# Reviewing a minibinder for psyllid odorant binding protein 7

The surface under review on odorant binding protein 7 from Psyllidae ran from an N-terminal helix, across a charged patch, to a hollow lined with aromatic and aliphatic side chains. A 65-residue minibinder covered it with two helices and their connecting loop. All structures and binding effects described here were predicted by computation, and none was measured in a laboratory.

Target sequence: MTKYHRTVCLLSIAVAILTLEIKGQTTIAPQKPTTPKLSVAQNLNKAAMECQSRLGVNQAFMSLLSTKNIPTNEKMRCFLLCVYETLGLVKDNKFIGSNARLMAARRFAEPELSKANQLIDVCEKSIVVPSNSTEFCALGRLVRKCFKEEGEKIDFFPRA

Starting binder sequence: MLSRKELKRIIREELEANDDDVVRQALFGGEPSSGSGSITFQQYQQLQQLLDELEAADAADEAAQ

Predicted starting complex, target first:
Amino acid sequence: MTKYHRTVCLLSIAVAILTLEIKGQTTIAPQKPTTPKLSVAQNLNKAAMECQSRLGVNQAFMSLLSTKNIPTNEKMRCFLLCVYETLGLVKDNKFIGSNARLMAARRFAEPELSKANQLIDVCEKSIVVPSNSTEFCALGRLVRKCFKEEGEKIDFFPRA
Amino acid sequence: MLSRKELKRIIREELEANDDDVVRQALFGGEPSSGSGSITFQQYQQLQQLLDELEAADAADEAAQ
């Protein structure tokens, strides 16, 4: 319950401070110092921003990362595929379960890690792009669909 | 009055506190809880961007010394 309150307060305070600091300056060159280790969430954010820029898609595509939606059009599928590939979860049109398990181990502790590994095990076996498929970026849909459906079955997501 | 360095610390703590929920939401396809206080991935992005800008401002001030 209180996380929204703290976050809204922090955003308001930080925006005010930021507005004061950049009021007299136009920043053109993006400068992002790399830290020695980024969290999974930070890597995900970086991947999303890189894929948005690379594919030339607008900010509305970021909503795919904030909703349950499974992408149905090509641009949406390709955006998610780009994110998954950037994180190493997909390579050469295949879901890479070993990399997904490594990512899960970096983020989750028990009992959530066991749930994540169970989900990844099911999806590693079930995600297959048919050799005759004409669907561009199909893995963007298939990975998202499997993660969402199997995660719901095992109660992996925070409840509303 | 919050210093810039103290604000950065608080933002880092808030980002870390929400990492699990954001990963489940954004990577695995869940949606943010409407009544539980979980933040959205977009709110997480806003906090991270703000932290990056505060870090850049501190680096610029130190270089100007």

The binder's first helix ran past target L10, A14 and R107, then placed L27 and F28 in the hollow. Its second helix lay against target A41, L44 and N45 and continued toward target L11 and L18. A script chose the substitutions, and each mutant was compared with the current lead, initially the starting binder.

## V23L

V23L, in the first helix, made predicted affinity fall sharply. The valine had nestled among target V40, A41, R107 and F108, whereas the leucine mutant could not be placed reliably on the target. Leucine is equally nonpolar but reaches farther, so the space may have been too tight for it.

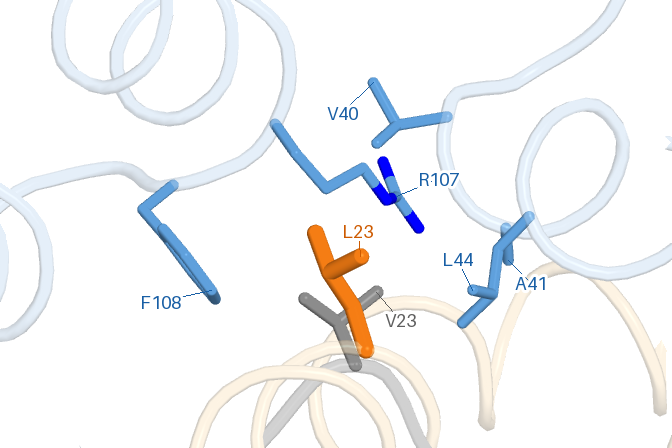
V23L is shown near target V40, A41, R107 and F108, with the old side chain in gray, the new one in orange and target residues in blue. Here and below, any dashes link polar atoms that lie close in one sampled model; the description keeps to bonds found in a majority of the models.

## F41Y

In the second helix, F41Y was strongly disfavored by the calculation. The phenylalanine had rested against target L44, N45, A48 and L65, and no dependable complex emerged with tyrosine. The added hydroxyl needs both room and a hydrogen-bond partner, which this largely nonpolar site may not have offered.

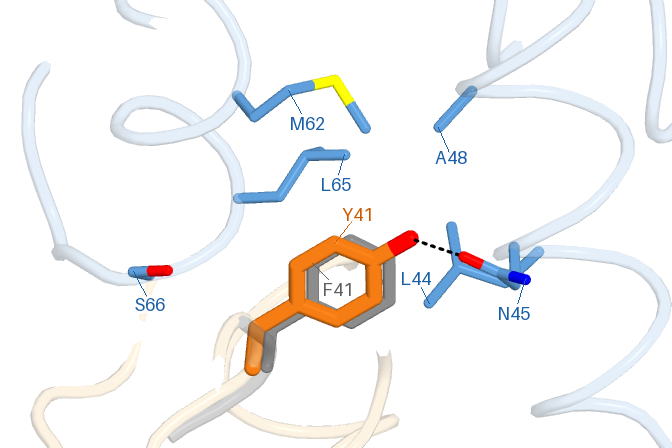
F41Y is shown with target L44, N45, A48 and L65.

## Y44N

Predicted affinity dropped steeply with Y44N. The tyrosine, on the second helix, had leaned on target A41, and with asparagine the binding arrangement became uncertain. That modest contact hardly explained the loss, although the broad ring may have covered the surface or steadied the binder in a way asparagine could not.

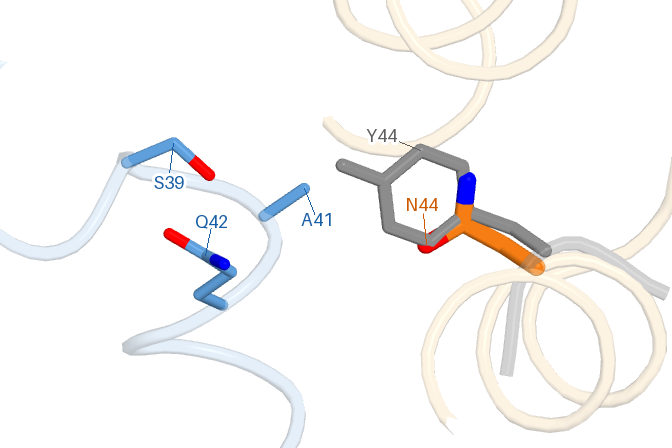
Y44N is shown beside target S39, A41 and Q42.

## L27M

L27M, near the end of the first helix, lowered predicted affinity. Leucine had touched target L44, Y84 and L89; methionine kept L44 and L89 but exchanged Y84 for M103. Backbone hydrogen bonds appeared with target K3, L65 and K68, while binder D19 lost its salt bridge to target R107. A flexible, unbranched chain perhaps fitted the hollow less snugly, though the wider changes left the cause unclear.

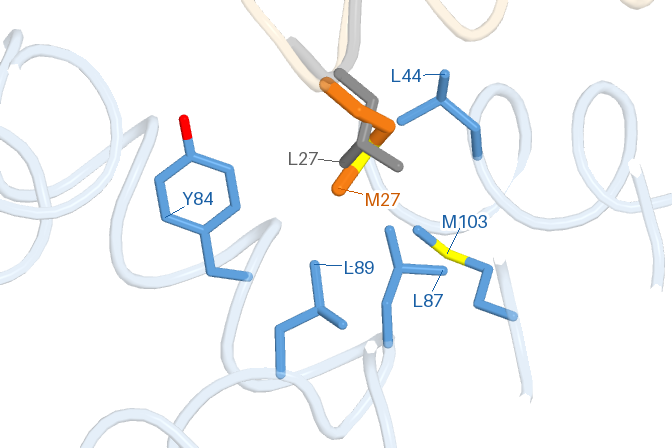
L27M is shown among target L44, Y84, L89 and M103.

## Y44L

The calculation heavily disfavored Y44L. Leucine could in principle have preserved the tyrosine's nonpolar contact with target A41, yet the mutant had no trustworthy docked position. Hydrophobic character alone apparently could not replace the ring.

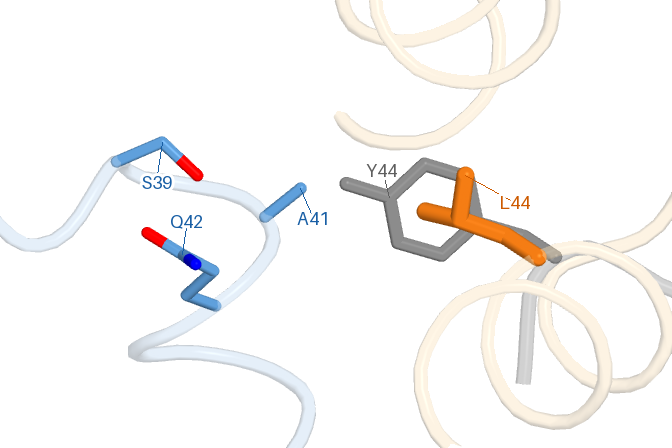
Y44L is shown next to target S39, A41 and Q42.

## Q45Y

With Q45Y in the second helix, predicted affinity fell by a large margin. Glutamine had lain against target N45 and hydrogen-bonded to it, while tyrosine left the complex poorly defined. Tyrosine can also form hydrogen bonds, but its rigid ring probably could not reproduce the position of the flexible amide.

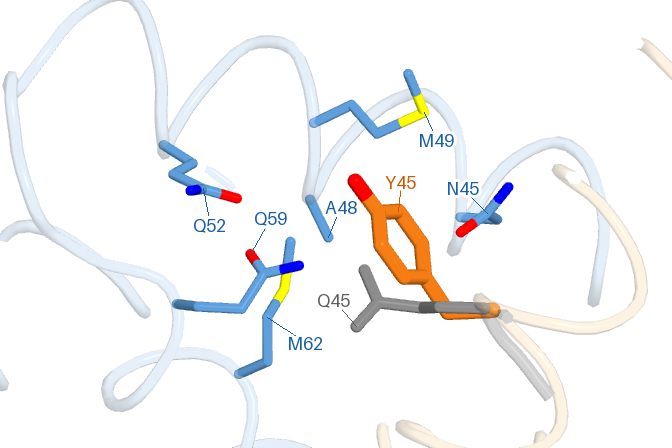
Q45Y is shown with target N45, Q59 and M62.

## A26P

A26P was strongly disfavored in the calculation. Alanine, late in the first helix, had touched target L44 and L65 and hydrogen-bonded through its backbone to target R144. No credible bound arrangement was found for the mutant. Proline lacks a backbone NH and locks the chain in a ring, which likely distorted this closely fitted turn.

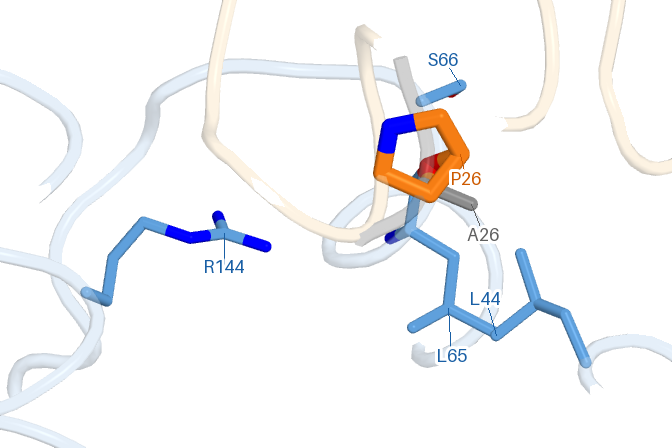
A26P is shown near target L44, L65 and R144.

## Q45F

A large fall in predicted affinity followed Q45F. Phenylalanine had no polar group to replace the glutamine's hydrogen bond with target N45, and the mutant's placement was unreliable. Together with Q45Y, this suggested that an aromatic ring did not suit the position, with or without a hydroxyl.

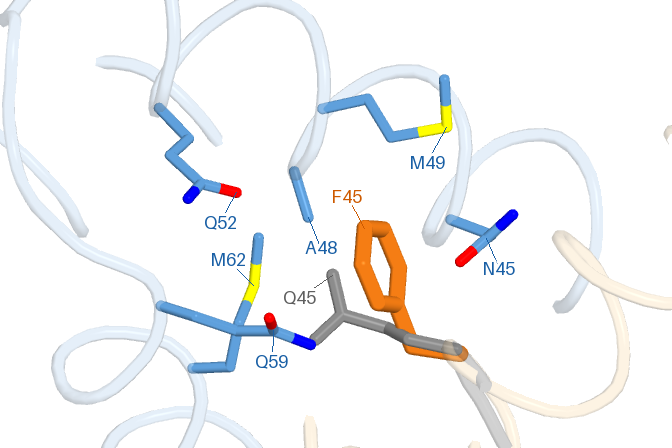
Q45F is shown with target N45, A48 and M62.

## L47Q

L47Q left predicted affinity about the same, and the starting binder remained the current lead. The leucine, on the second helix, had touched target L11, but glutamine made no lasting contact. The binder also lost contacts with target L10, A14 and E21, while its L27 backbone gained a hydrogen bond to target Y84. Either that bond compensated, or the lost contacts along the target's N-terminal helix had contributed little.

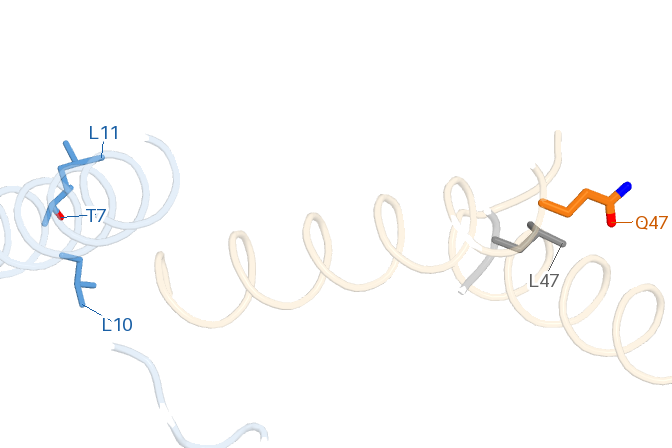
L47Q is shown beside target T7, L10 and L11.

## D20S

Predicted affinity rose with D20S, which became the current lead. The aspartate, in the first helix, had touched target R107 and F108 and formed a salt bridge with R107. Serine stayed against both but gave up the charge pair. Binder L27 gained a backbone hydrogen bond to target Y84, and binder R24 no longer rested against target E112.

With binder D19 already paired with target R107, a second carboxylate may have been redundant and costly to strip of water. The Y84 bond alone was a doubtful explanation, since it had also appeared with L47Q.

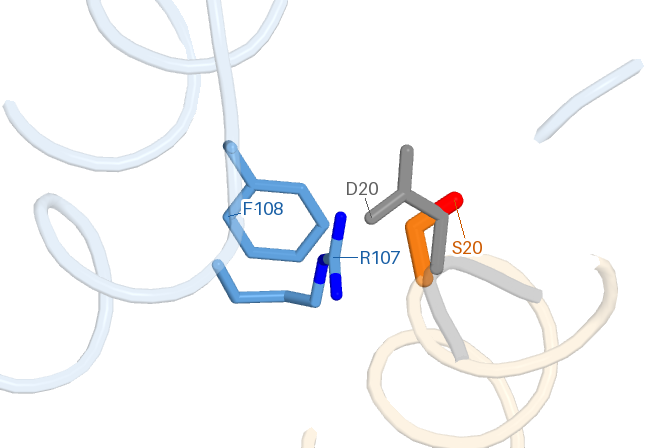
D20S is shown against target R107 and F108.

## Y44I

Added to the D20S lead, Y44I caused predicted affinity to fall sharply. The tyrosine's contact with target A41 gave way to a complex that could not be modelled with confidence. Isoleucine branches close to the backbone and is less at home in a helix than leucine, but their shared result pointed more toward the missing ring.

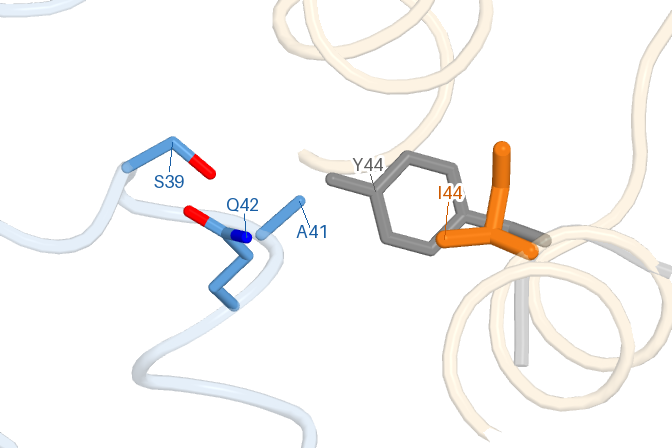
Y44I is shown near target S39, A41 and Q42.

## E14D

The calculation was essentially indifferent to E14D, so it was not carried forward. Like glutamate, the shorter aspartate on the first helix formed a salt bridge with target R6, hydrogen-bonded to target T7 and touched target L10. It also sat against T7, and binder A17, N18 and D21 gained contacts with target K3. Either length of acidic side chain seemed adequate here.

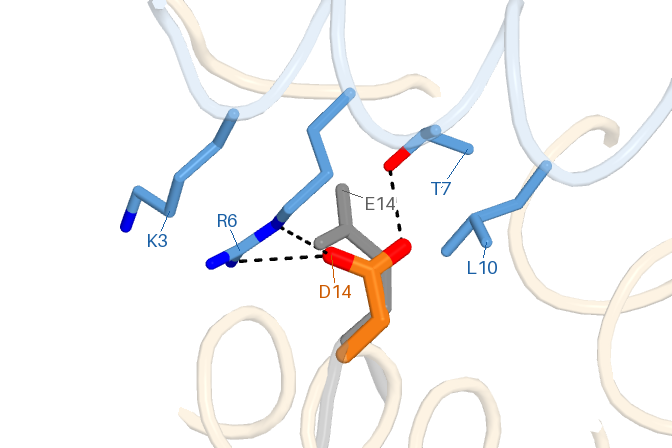
E14D is shown with target K3, R6, T7 and L10.

## A26G

A26G was favored by the calculation and joined D20S in the current lead. Removing the methyl group ended the side-chain contacts with target L44 and L65. Glycine kept the backbone hydrogen bond to target R144 and added one to the backbone of target L65. Binder D21 also gained a salt bridge to target K3, while binder V22 and E31 met target A41 and T67, respectively.

Glycine usually destabilizes a helix, but near this helix's end it may have let the two backbones approach more closely. A need for space and flexibility would also fit the proline result.

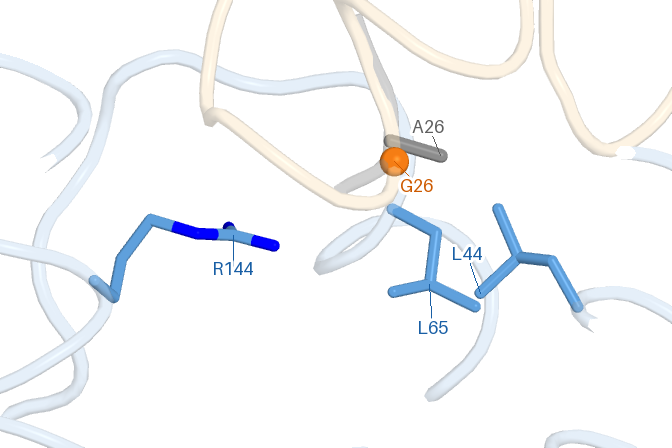
A26G is shown beside target L44, L65 and R144.

## Y44G

Y44G brought a steep decline in predicted affinity. It removed the side chain that had met target A41, and no convincing complex remained. Glycine here may also have loosened the second helix, although asparagine, leucine and isoleucine had likewise fared badly. The common factor was the loss of tyrosine.

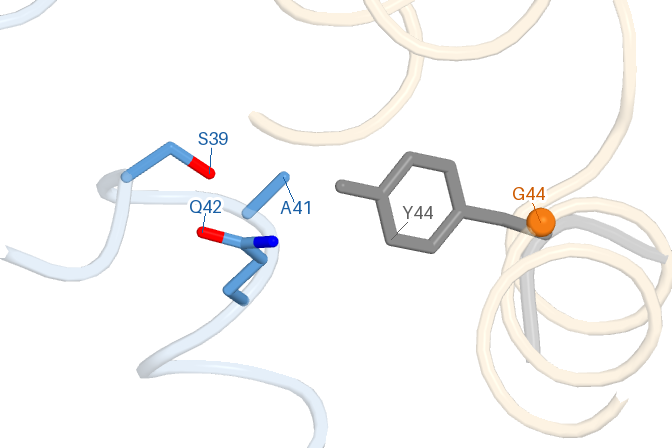
Y44G is shown by target S39, A41 and Q42.

## G29N

In the connecting loop, G29N was heavily disfavored by the calculation. Glycine had only grazed target T67, K68, R144, K148 and F157. Asparagine pressed against target R144 and formed hydrogen bonds with it, including with its backbone. However, the backbones of binder G26, L27 and F28 lost their hydrogen bonds to target R144, Y84 and K148, respectively. The new side chain probably pushed this segment out of position, costing more than it added.

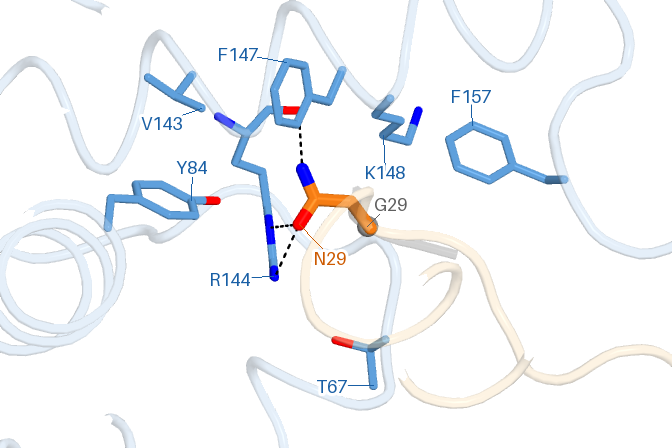
G29N is shown among target T67, Y84, R144, K148 and F157.

## E13R

Predicted affinity hardly changed with E13R, and the current lead was kept. The glutamate, on the first helix, had merely brushed target R6, and arginine found no stable partner. The binder shifted, losing contacts with target L10, A14 and E21, gaining others with target I13 and I17, and hydrogen-bonding through S20 to target R107. Tolerance of a charge reversal suggested that this position contributed little directly.

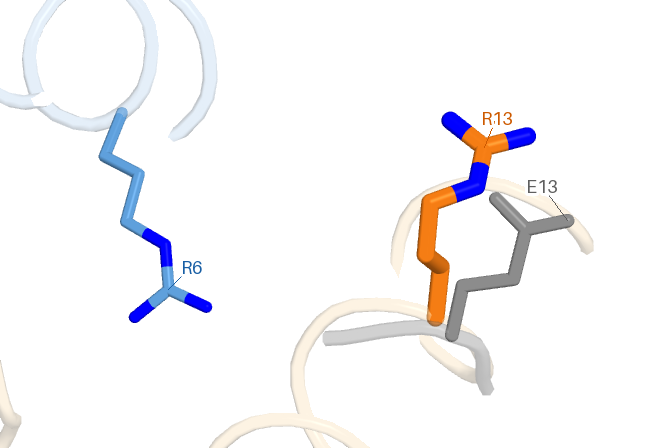
E13R is shown near target R6.

## D19E

D19E raised predicted affinity and was carried forward. Aspartate, in the first helix, had formed a salt bridge with target R107, hydrogen-bonded to target S39 and the backbone of target A41, and rested against A41 and R107. Glutamate kept the S39 and R107 interactions but left A41. Binder S20 traded its nonpolar contact with target R107 for a hydrogen bond, and binder Q43 lost touch with target Y4. The longer side chain may have reached its partners with less strain, and glutamate's greater preference for helices could also have helped.

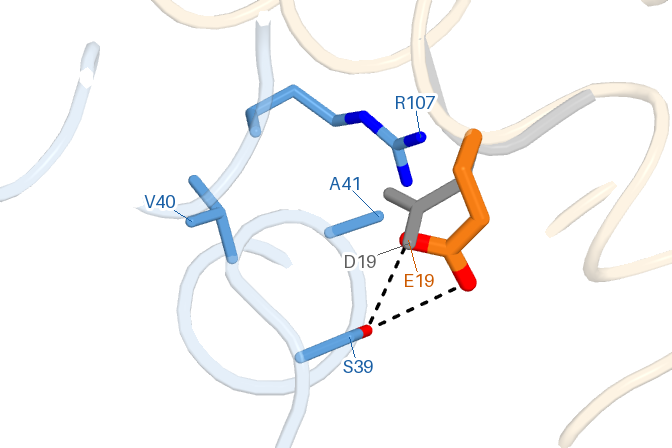
D19E is shown with target S39, A41 and R107.

## What the predictions favor on this target

The best design combined D19E, D20S and A26G. Its predicted affinity was far higher than the starting binder's, and its interface was modelled with confidence.

Final binder sequence: MLSRKELKRIIREELEANESDVVRQGLFGGEPSSGSGSITFQQYQQLQQLLDELEAADAADEAAQ

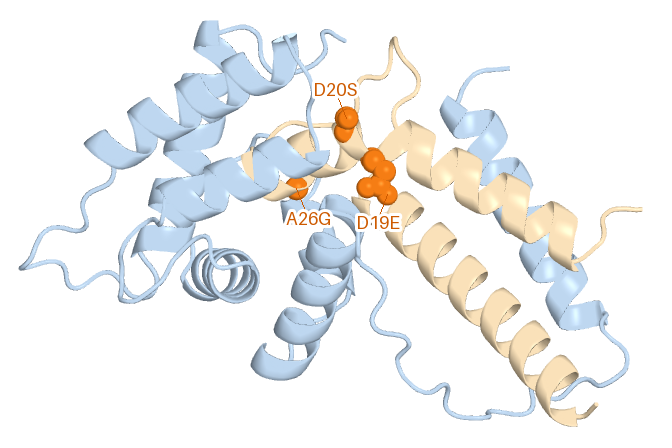
The final complex is shown with the target in pale blue, the binder in pale orange and the side chains that differ from the start as orange spheres.

At the hollow, the predictions favored a close backbone fit, with glycine at binder positions 26 and 29 and leucine over methionine at 27. Binder F28 sat among target F108, L119, F147, F156 and F157, though its importance was not tested by substitution. Beside target R107, they favored glutamate at binder position 19, a small neutral serine at 20 and a compact valine at 23.

On the second helix, they favored F41 against the nonpolar patch around target L44 and L65, Y44 over target A41, and the flexible amide of Q45 beside target N45. Binder positions 13, 14 and 47, near the target's N-terminal helix, tolerated the substitutions tried.

The changes to avoid, by these predictions, were extra bulk at binder position 23, proline at 26, asparagine at 29, a hydroxyl on the ring at 41, smaller nonaromatic residues at 44 and aromatic rings at 45.